Mutations in a minibinder modelled against ferredoxin III

The binder covered a surface of bacterial ferredoxin III made up of exposed strands, a short helical stretch and a cysteine-containing loop, with hydrophobic side chains in the middle and charged ones around the rim. All structures and binding outcomes described here came from computation, not from measurement.

Target sequence: MALITGLTKGGASWTPTFVESVDHEKCIGCGRCFKSCSRKVLGPVEIEDEETDTINMKMDIVNGDACIGCAGCGVACPKKCFTFATMEA

Starting binder sequence (94 residues): GNGYRAWFASRREAERIVSRLVRLFRREGFDVNVMRKRDAIHLMADSKYGVMNVVFKRKGSRVKVILTLEDPKDYAFMAYVFREGERIIESILN

Backbone model:
């Protein structure tokens, strides 16, 4: 089974981990992931709560095909909202 | 979130609110990002003391404005900013 992998400048192997999900329960809508992603993979969405008649702002994967697997959104996130997965070549 | 208030505004009022709140949050030291979508505007105001979020959602001819305080680390400061945000919104809506 072959994964998508790359090399560092020094020749060490590394494995991209592509963003898989955002935990909306943990998300506080700070936008750090949105700000940090140069590929515009993440963005805010409106989550309507019928019970409280309010609208919550959460970050979501809005352009997942642009993800390069750098995991920078995970580093930026103060609430550990993200999961990541490798991909087969 | 930890606290919220909502209002209804005209589209013109909503744009004035966006402008004034961005100015408030930046003055108070927040890192402010704005995302404009077809039927919504998202204000993301982040700081080490907590997060202020504002959603402007089109509801027919009006705009629903939701001011939300999230994850306050400094409750007194965040409550102050929330109150100032309320004052700005209410001053525009009369």
């Amino acid at each position: 089974m072959a994964l998508i992998t790359g090399l560092t400048k020094g020749g060490a192997s590394w494995t991209p981990t592509f963003v898989e999900s955002v935990d909306h329960e943990k998300c506080i809508g700070c936008g750090r992931c949105f700000k940090s992603c140069s590929r515009k993979v993440l963005g805010p969405v409106e989550i309507e709560d019928e019970e409280t008649d309010t609208i919550n702002m959460k970050m979501d994967i809005v352009n997942g095909d642009a993800c390069i697997g750098c995991a920078g959104c995970g580093v930026a996130c103060p609430k550990k909202c993200f999961t990541f997965a490798t991909m087969e070549a | 979130g930890n606290g919220y208030r909502a209002w209804f505004a005209s589209r013109r009022e909503a744009e004035r609110i966006v402008s004034r709140l961005v100015r408030l949050f930046r003055r108070e030291g927040f890192d402010v990002n704005v995302m404009r979508k077809r039927d919504a505007i998202h204000l993301m105001a982040d700081s080490k003391y907590g997060v202020m979020n504002v959603v402007f959602k089109r509801k027919g001819s009006r705009v629903k404005v939701i001011l939300t305080l999230e994850d306050p680390k400094d409750y007194a400061f965040m409550a102050y900013v929330f109150r100032e945000g309320e004052r700005i919104i209410e001053s525009i809506l009369n």

The binder presented a five-stranded sheet to the target. Each candidate carried mutations made in the parent, meaning the best design up to that point, and was compared with it.

The first candidate was p.Val51Phe, on strand 4, where the valine lay against the target's loop residues Ile28 and Cys30. It ranked worse. The ring also reached target Gly29, but binder Asn53 lost its hydrogen bond to the backbone of target Ile28, suggesting that the extra bulk displaced the loop.

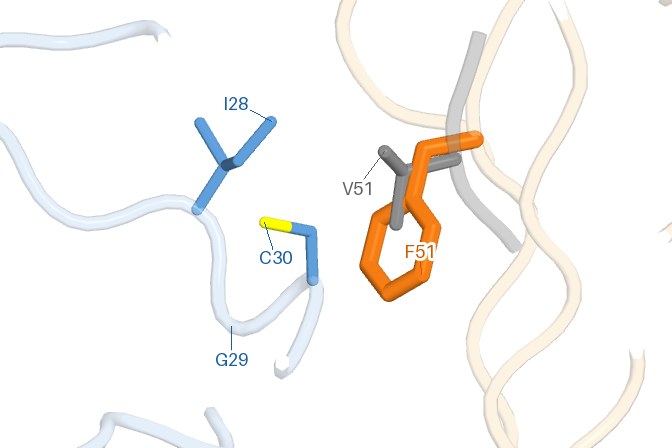
Mutation p.Val51Phe beside target Ile28, Gly29 and Cys30, with the old side chain in gray, the new one in orange and target residues in blue. These views use one predicted model apiece and draw its polar contacts as dashes; the text follows the consensus of the predictions, so the two can differ.

In strand 3, p.Met44Glu replaced a methionine nestled among target Phe34, Pro44, Met57 and Met59. The calculation strongly disfavored it. No reliable binding pose emerged, probably because burying a carboxylate in this hydrophobic patch was too costly.

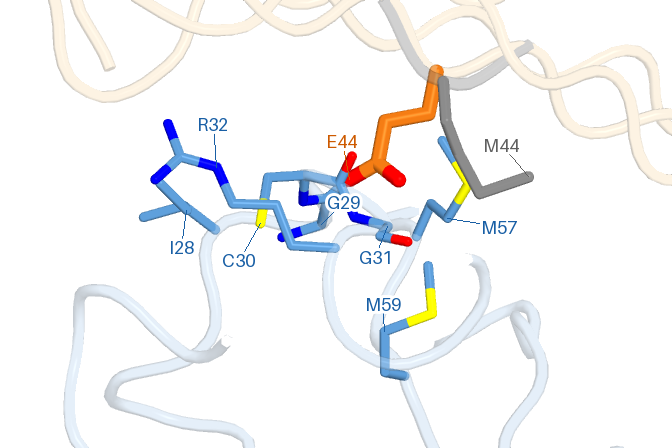
Mutation p.Met44Glu, overlaid on the parent's pose, near target Cys30, Met57 and Met59.

Mutation p.Ile66Leu altered a strand 5 residue that rested on target Ile55. It was predicted to be neutral. Leucine kept that contact, as might be expected of a similarly hydrophobic isomer.

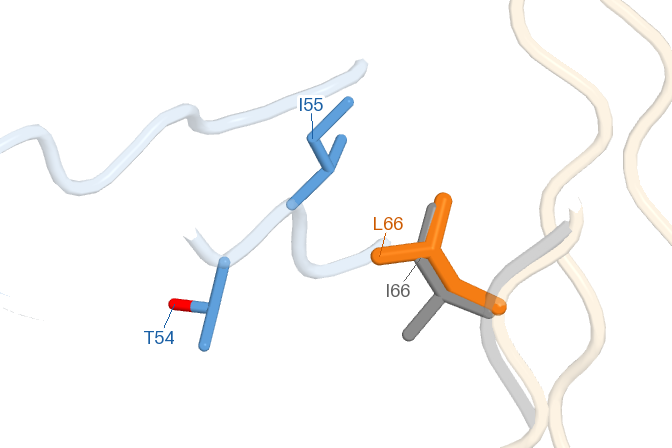
Mutation p.Ile66Leu with target Thr54 and Ile55.

With p.Lys37Leu, strand 2 gave up a lysine that formed a salt bridge with target Glu46 and a hydrogen bond to the backbone of target Pro44. Predicted affinity was lower. Leucine only grazed those residues and could supply neither polar interaction, which likely explained the decline.

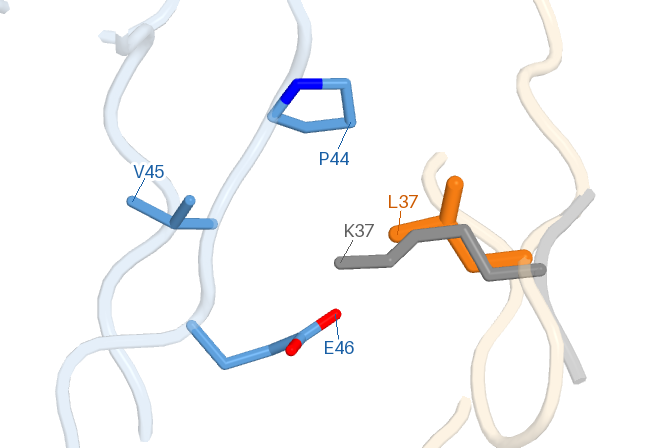
Mutation p.Lys37Leu with target Pro44, Val45 and Glu46.

The pair p.Ala40Asn/p.Asp46Trp changed strand 3, where the alanine touched target Glu46 and the aspartate touched target Cys30 and formed a salt bridge with target Arg32. It ranked far worse. Asparagine hydrogen-bonded to target Glu46 and tryptophan lay against target Cys30 and Arg32, but the Arg32 salt bridge was gone, as was that of binder Lys37. These lost charge pairs were a plausible cause, although neither mutation was tested alone.

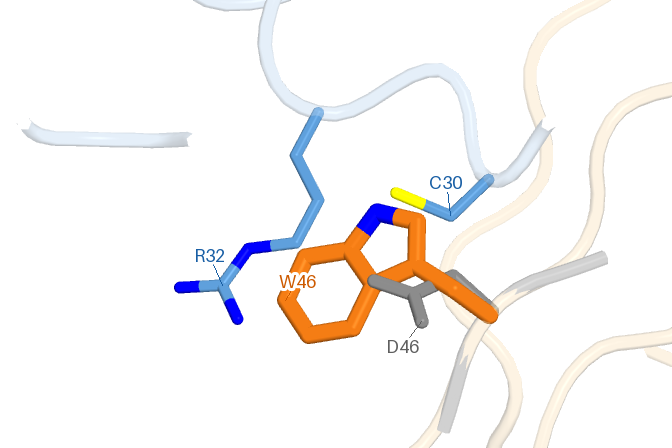
Mutation p.Asp46Trp with target Cys30 and Arg32.

Candidate p.Met44Leu returned to the methionine facing target Phe34, Pro44, Met57 and Met59. The ranking was essentially unchanged. Leucine contacted target Cys30 and Met57, so the patch seemed to tolerate different hydrophobic packing much better than a charge.

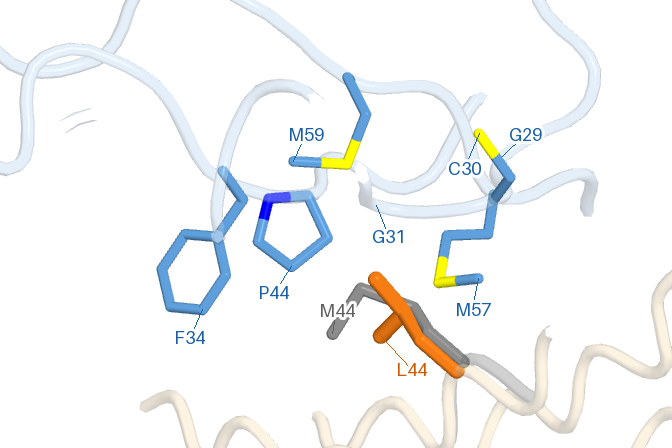
Mutation p.Met44Leu with target Cys30, Phe34, Pro44, Met57 and Met59.

In a binder loop, p.Asp71Glu lengthened a residue that touched target Ile28 and formed a salt bridge with target Lys79. It underperformed by a wide margin in silico. Glutamate retained both interactions, so the contacts did not explain the result.

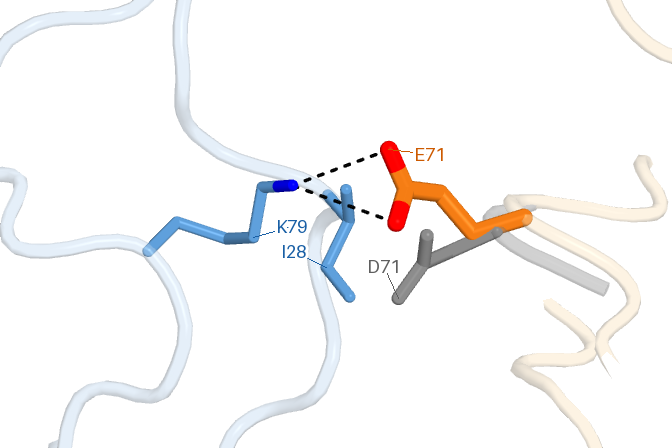
Mutation p.Asp71Glu with target Ile28 and Lys79.

Mutation p.Asn33Met replaced a strand 2 asparagine that only skimmed Phe34 and Lys35 of the target helix. It was predicted to be beneficial. Methionine settled against target Gly31 and Lys35, its flexible nonpolar chain probably filling space that asparagine had left open. This candidate became the parent.

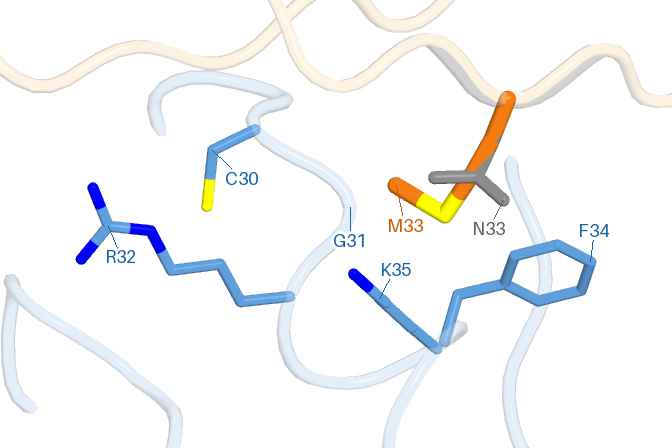
Mutation p.Asn33Met with target Gly31, Phe34 and Lys35.

Next, p.Met33Leu/p.Asp71Pro altered both that methionine, beside target Gly31 and Lys35, and the aspartate contacting target Ile28 and Lys79. The pair ranked worse. Leucine met target Phe34 and Lys35, whereas proline made no lasting contact. The missing Lys79 salt bridge may have been responsible, but the two effects were not separated.

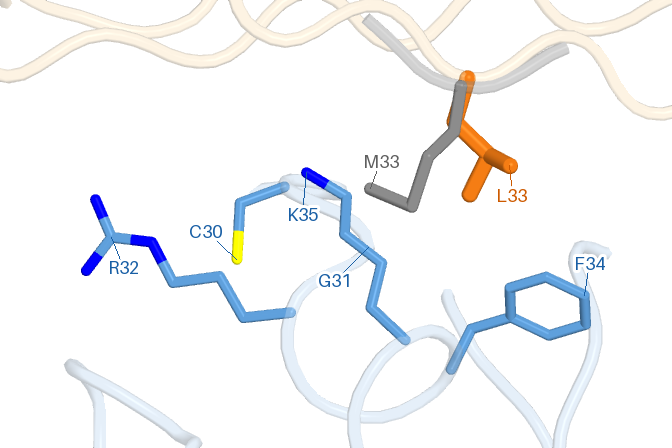
Mutation p.Met33Leu with target Gly31, Phe34 and Lys35.

Candidate p.Lys37Leu/p.Glu70Leu removed the lysine bonded to target Pro44 and Glu46, along with a strand 5 glutamate lying against target Ile28. Predicted affinity was much lower. Binder Leu70 still touched target Ile28, but Leu37 had no stable partner, and binder Lys59 lost its salt bridge to target Glu48. Since p.Lys37Leu had been disfavored alone, it probably accounted for part of the drop.

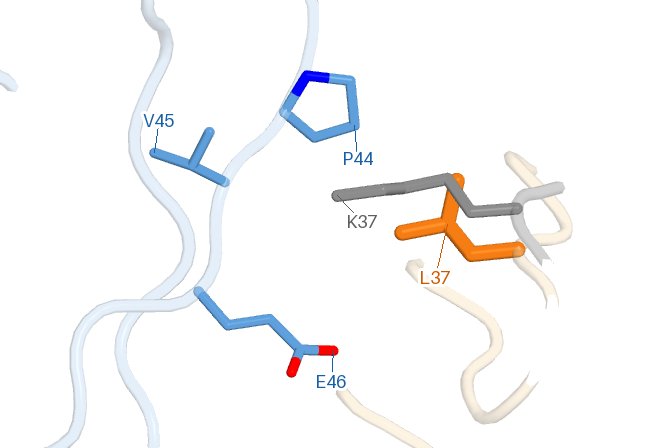
Mutation p.Lys37Leu with target Pro44, Val45 and Glu46.

In p.His42Leu/p.Met44Leu, the strand 3 histidine had touched target Pro44, Val45 and Met57 and hydrogen-bonded to target Glu46, while the methionine had occupied the hydrophobic patch. The calculation showed no clear preference. Both leucines contacted target Pro44 and Met57, and binder Leu42 also kept target Val45. Nonpolar packing apparently sufficed without the histidine's hydrogen bond.

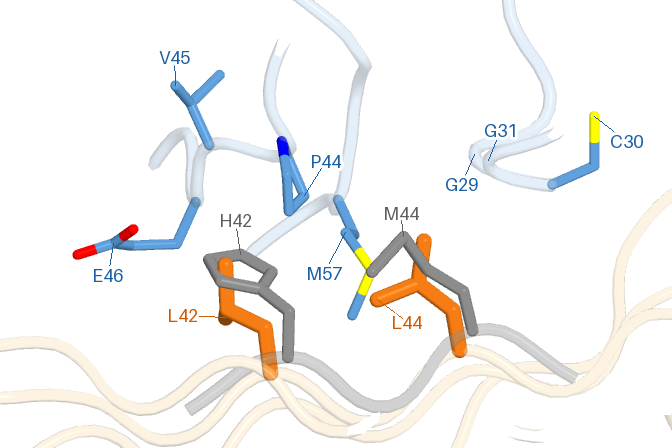
Mutations p.His42Leu/p.Met44Leu with target Pro44, Val45, Glu46 and Met57.

Candidate p.His42Leu/p.Ile66His replaced the same histidine, over target Pro44, Val45, Glu46 and Met57, together with the isoleucine on target Ile55. It outperformed the parent in silico. Binder Leu42 lay against target Pro44, Val45 and Met57, while His66 touched target Thr54 and Ile55 and hydrogen-bonded to the Ile55 backbone. Binder Val55 and Lys64 also gained contact with target Ile55. A closer fit along this target strand may have helped, though neither mutation could be credited alone. Both were carried forward in the new parent.

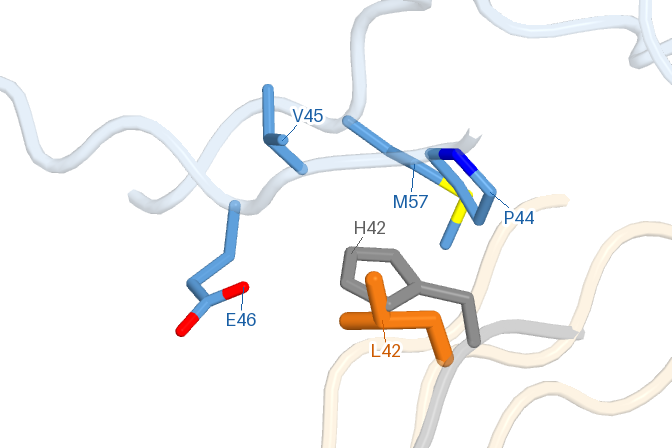
Mutation p.His42Leu with target Pro44, Val45, Glu46 and Met57.

The pair p.Met33Ile/p.Met44Gly exchanged methionines that in this parent touched, respectively, target Gly31, Phe34 and Lys35 and target Pro44, Met57 and Met59. It ranked about level with the parent. Glycine made almost no contact, but isoleucine reached target Met57 as well as Phe34 and Lys35, perhaps compensating. A large side chain at binder position 44 was thus dispensable in this setting.

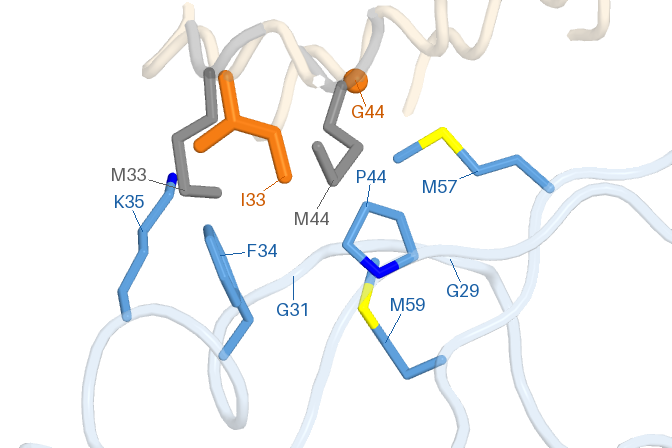
Mutations p.Met33Ile/p.Met44Gly with target Phe34, Lys35, Pro44 and Met57.

On strand 1, p.Tyr4Met replaced a tyrosine resting against target Thr54. Predicted affinity hardly moved. Methionine made the same contact, suggesting that no aromatic ring was needed there.

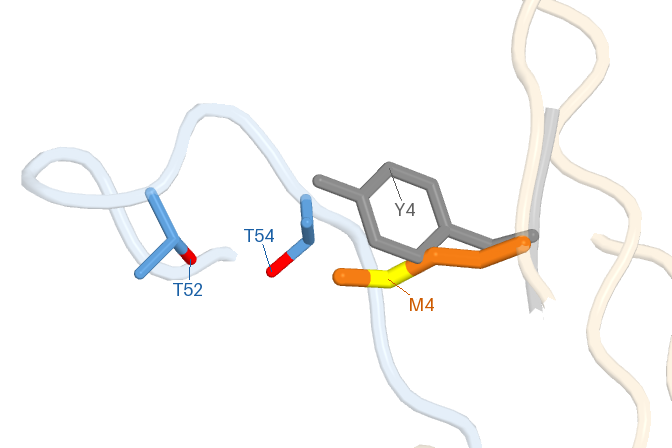
Mutation p.Tyr4Met with target Thr52 and Thr54.

Candidate p.Val54Leu/p.Thr68Asn changed residues on strands 4 and 5 that only brushed target Met57 and Ile55, respectively. It was predicted to be neutral. Leucine remained marginal, and asparagine added a hydrogen bond to the backbone of target Ile55, which may merely have repaid the cost of shedding water.

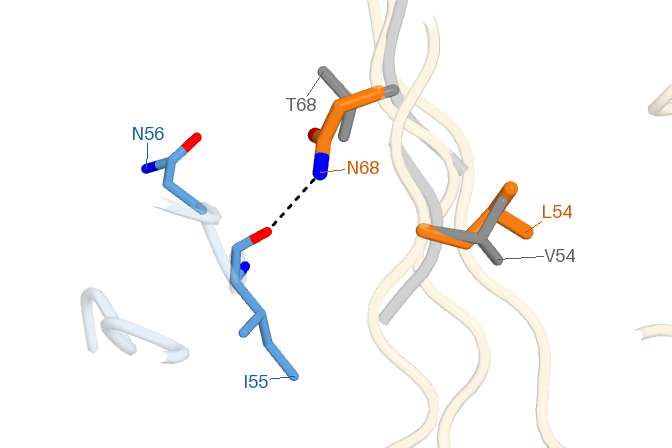
Mutations p.Val54Leu/p.Thr68Asn with target Ile55 and Asn56.

Mutation p.Val55Lys replaced a strand 4 valine in contact with target Ile55 and Met57. It was predicted to be strongly deleterious. Lysine kept only the Ile55 contact, and binder Lys37 lost its salt bridge to target Glu46. A long, charged side chain probably disrupted this hydrophobic part of the interface.

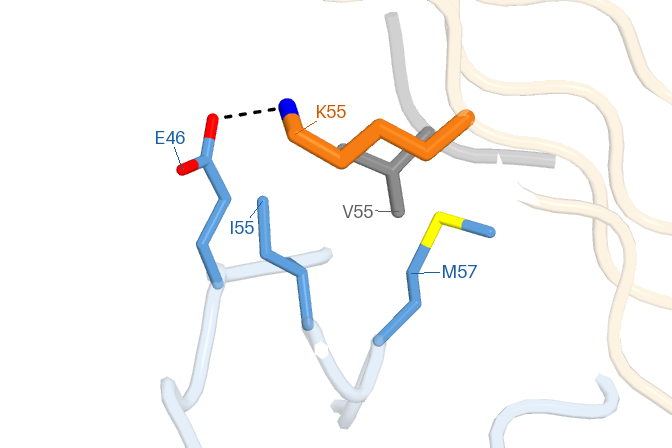
Mutation p.Val55Lys with target Glu46, Ile55 and Met57.

Candidate p.Lys37Arg/p.Lys59Glu altered lysines on strands 2 and 4 that formed salt bridges with target Glu46 and Glu48, respectively. It ranked far worse. Arginine kept the Glu46 bridge and hydrogen-bonded to the backbone of target Pro44, but glutamate found no consistent partner, and binder Lys64 lost its bonds to target Asp53. Charge reversal beside an acidic surface was the likelier cause, although it was not isolated.

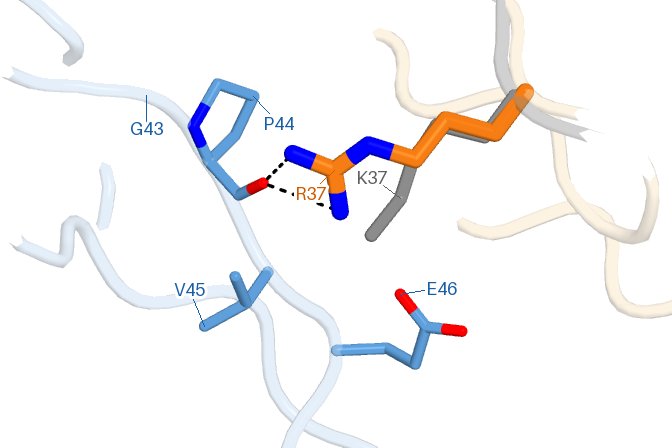
Mutation p.Lys37Arg with target Pro44, Val45 and Glu46.

The best design overall was p.Asn33Met/p.His42Leu/p.Ile66His. It ranked far better than the starting binder, and its interface was predicted with confidence.

Final binder sequence: GNGYRAWFASRREAERIVSRLVRLFRREGFDVMVMRKRDAILLMADSKYGVMNVVFKRKGSRVKVHLTLEDPKDYAFMAYVFREGERIIESILN

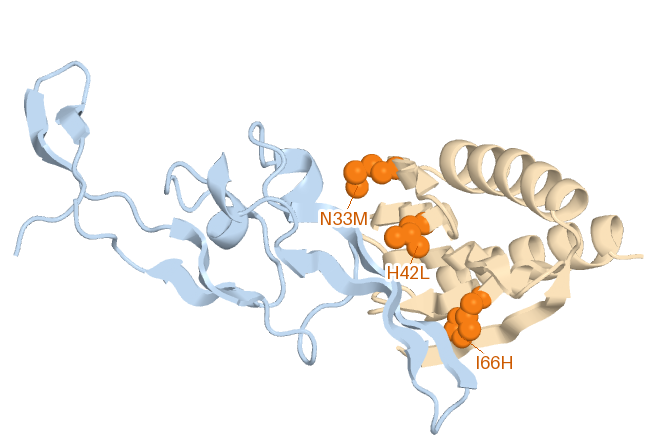
The final complex, with the target in pale blue, the binder in pale orange and side chains that differ from the start as orange spheres.

Overall, the predictions favored a nonpolar center over target Phe34, Pro44, Ile55 and Met57, supplied by binder Met33, Leu42, Met44 and Val55 alongside the unvaried Met35. Position 44 accepted uncharged residues of different sizes, and valine was preferred to phenylalanine at position 51, beside the target loop. Histidine at binder position 66, which bonded to the target backbone, was favored in combination with Leu42, while position 4 took tyrosine or methionine equally.

At the rim, the predictions favored complementary charges: binder Lys37 and Lys59 facing target Glu46 and Glu48, and binder Asp46 and Asp71 facing target Arg32 and Lys79, although the evidence for positions 46 and 59 came only from paired mutations. Binder Asp31, Lys57 and Lys64 made further salt bridges that were never mutated. The changes to avoid, according to the calculations, were charged residues at binder positions 44 and 55, added bulk at 51, removal or reversal of the rim charges, and even the lengthening of Asp71 to glutamate.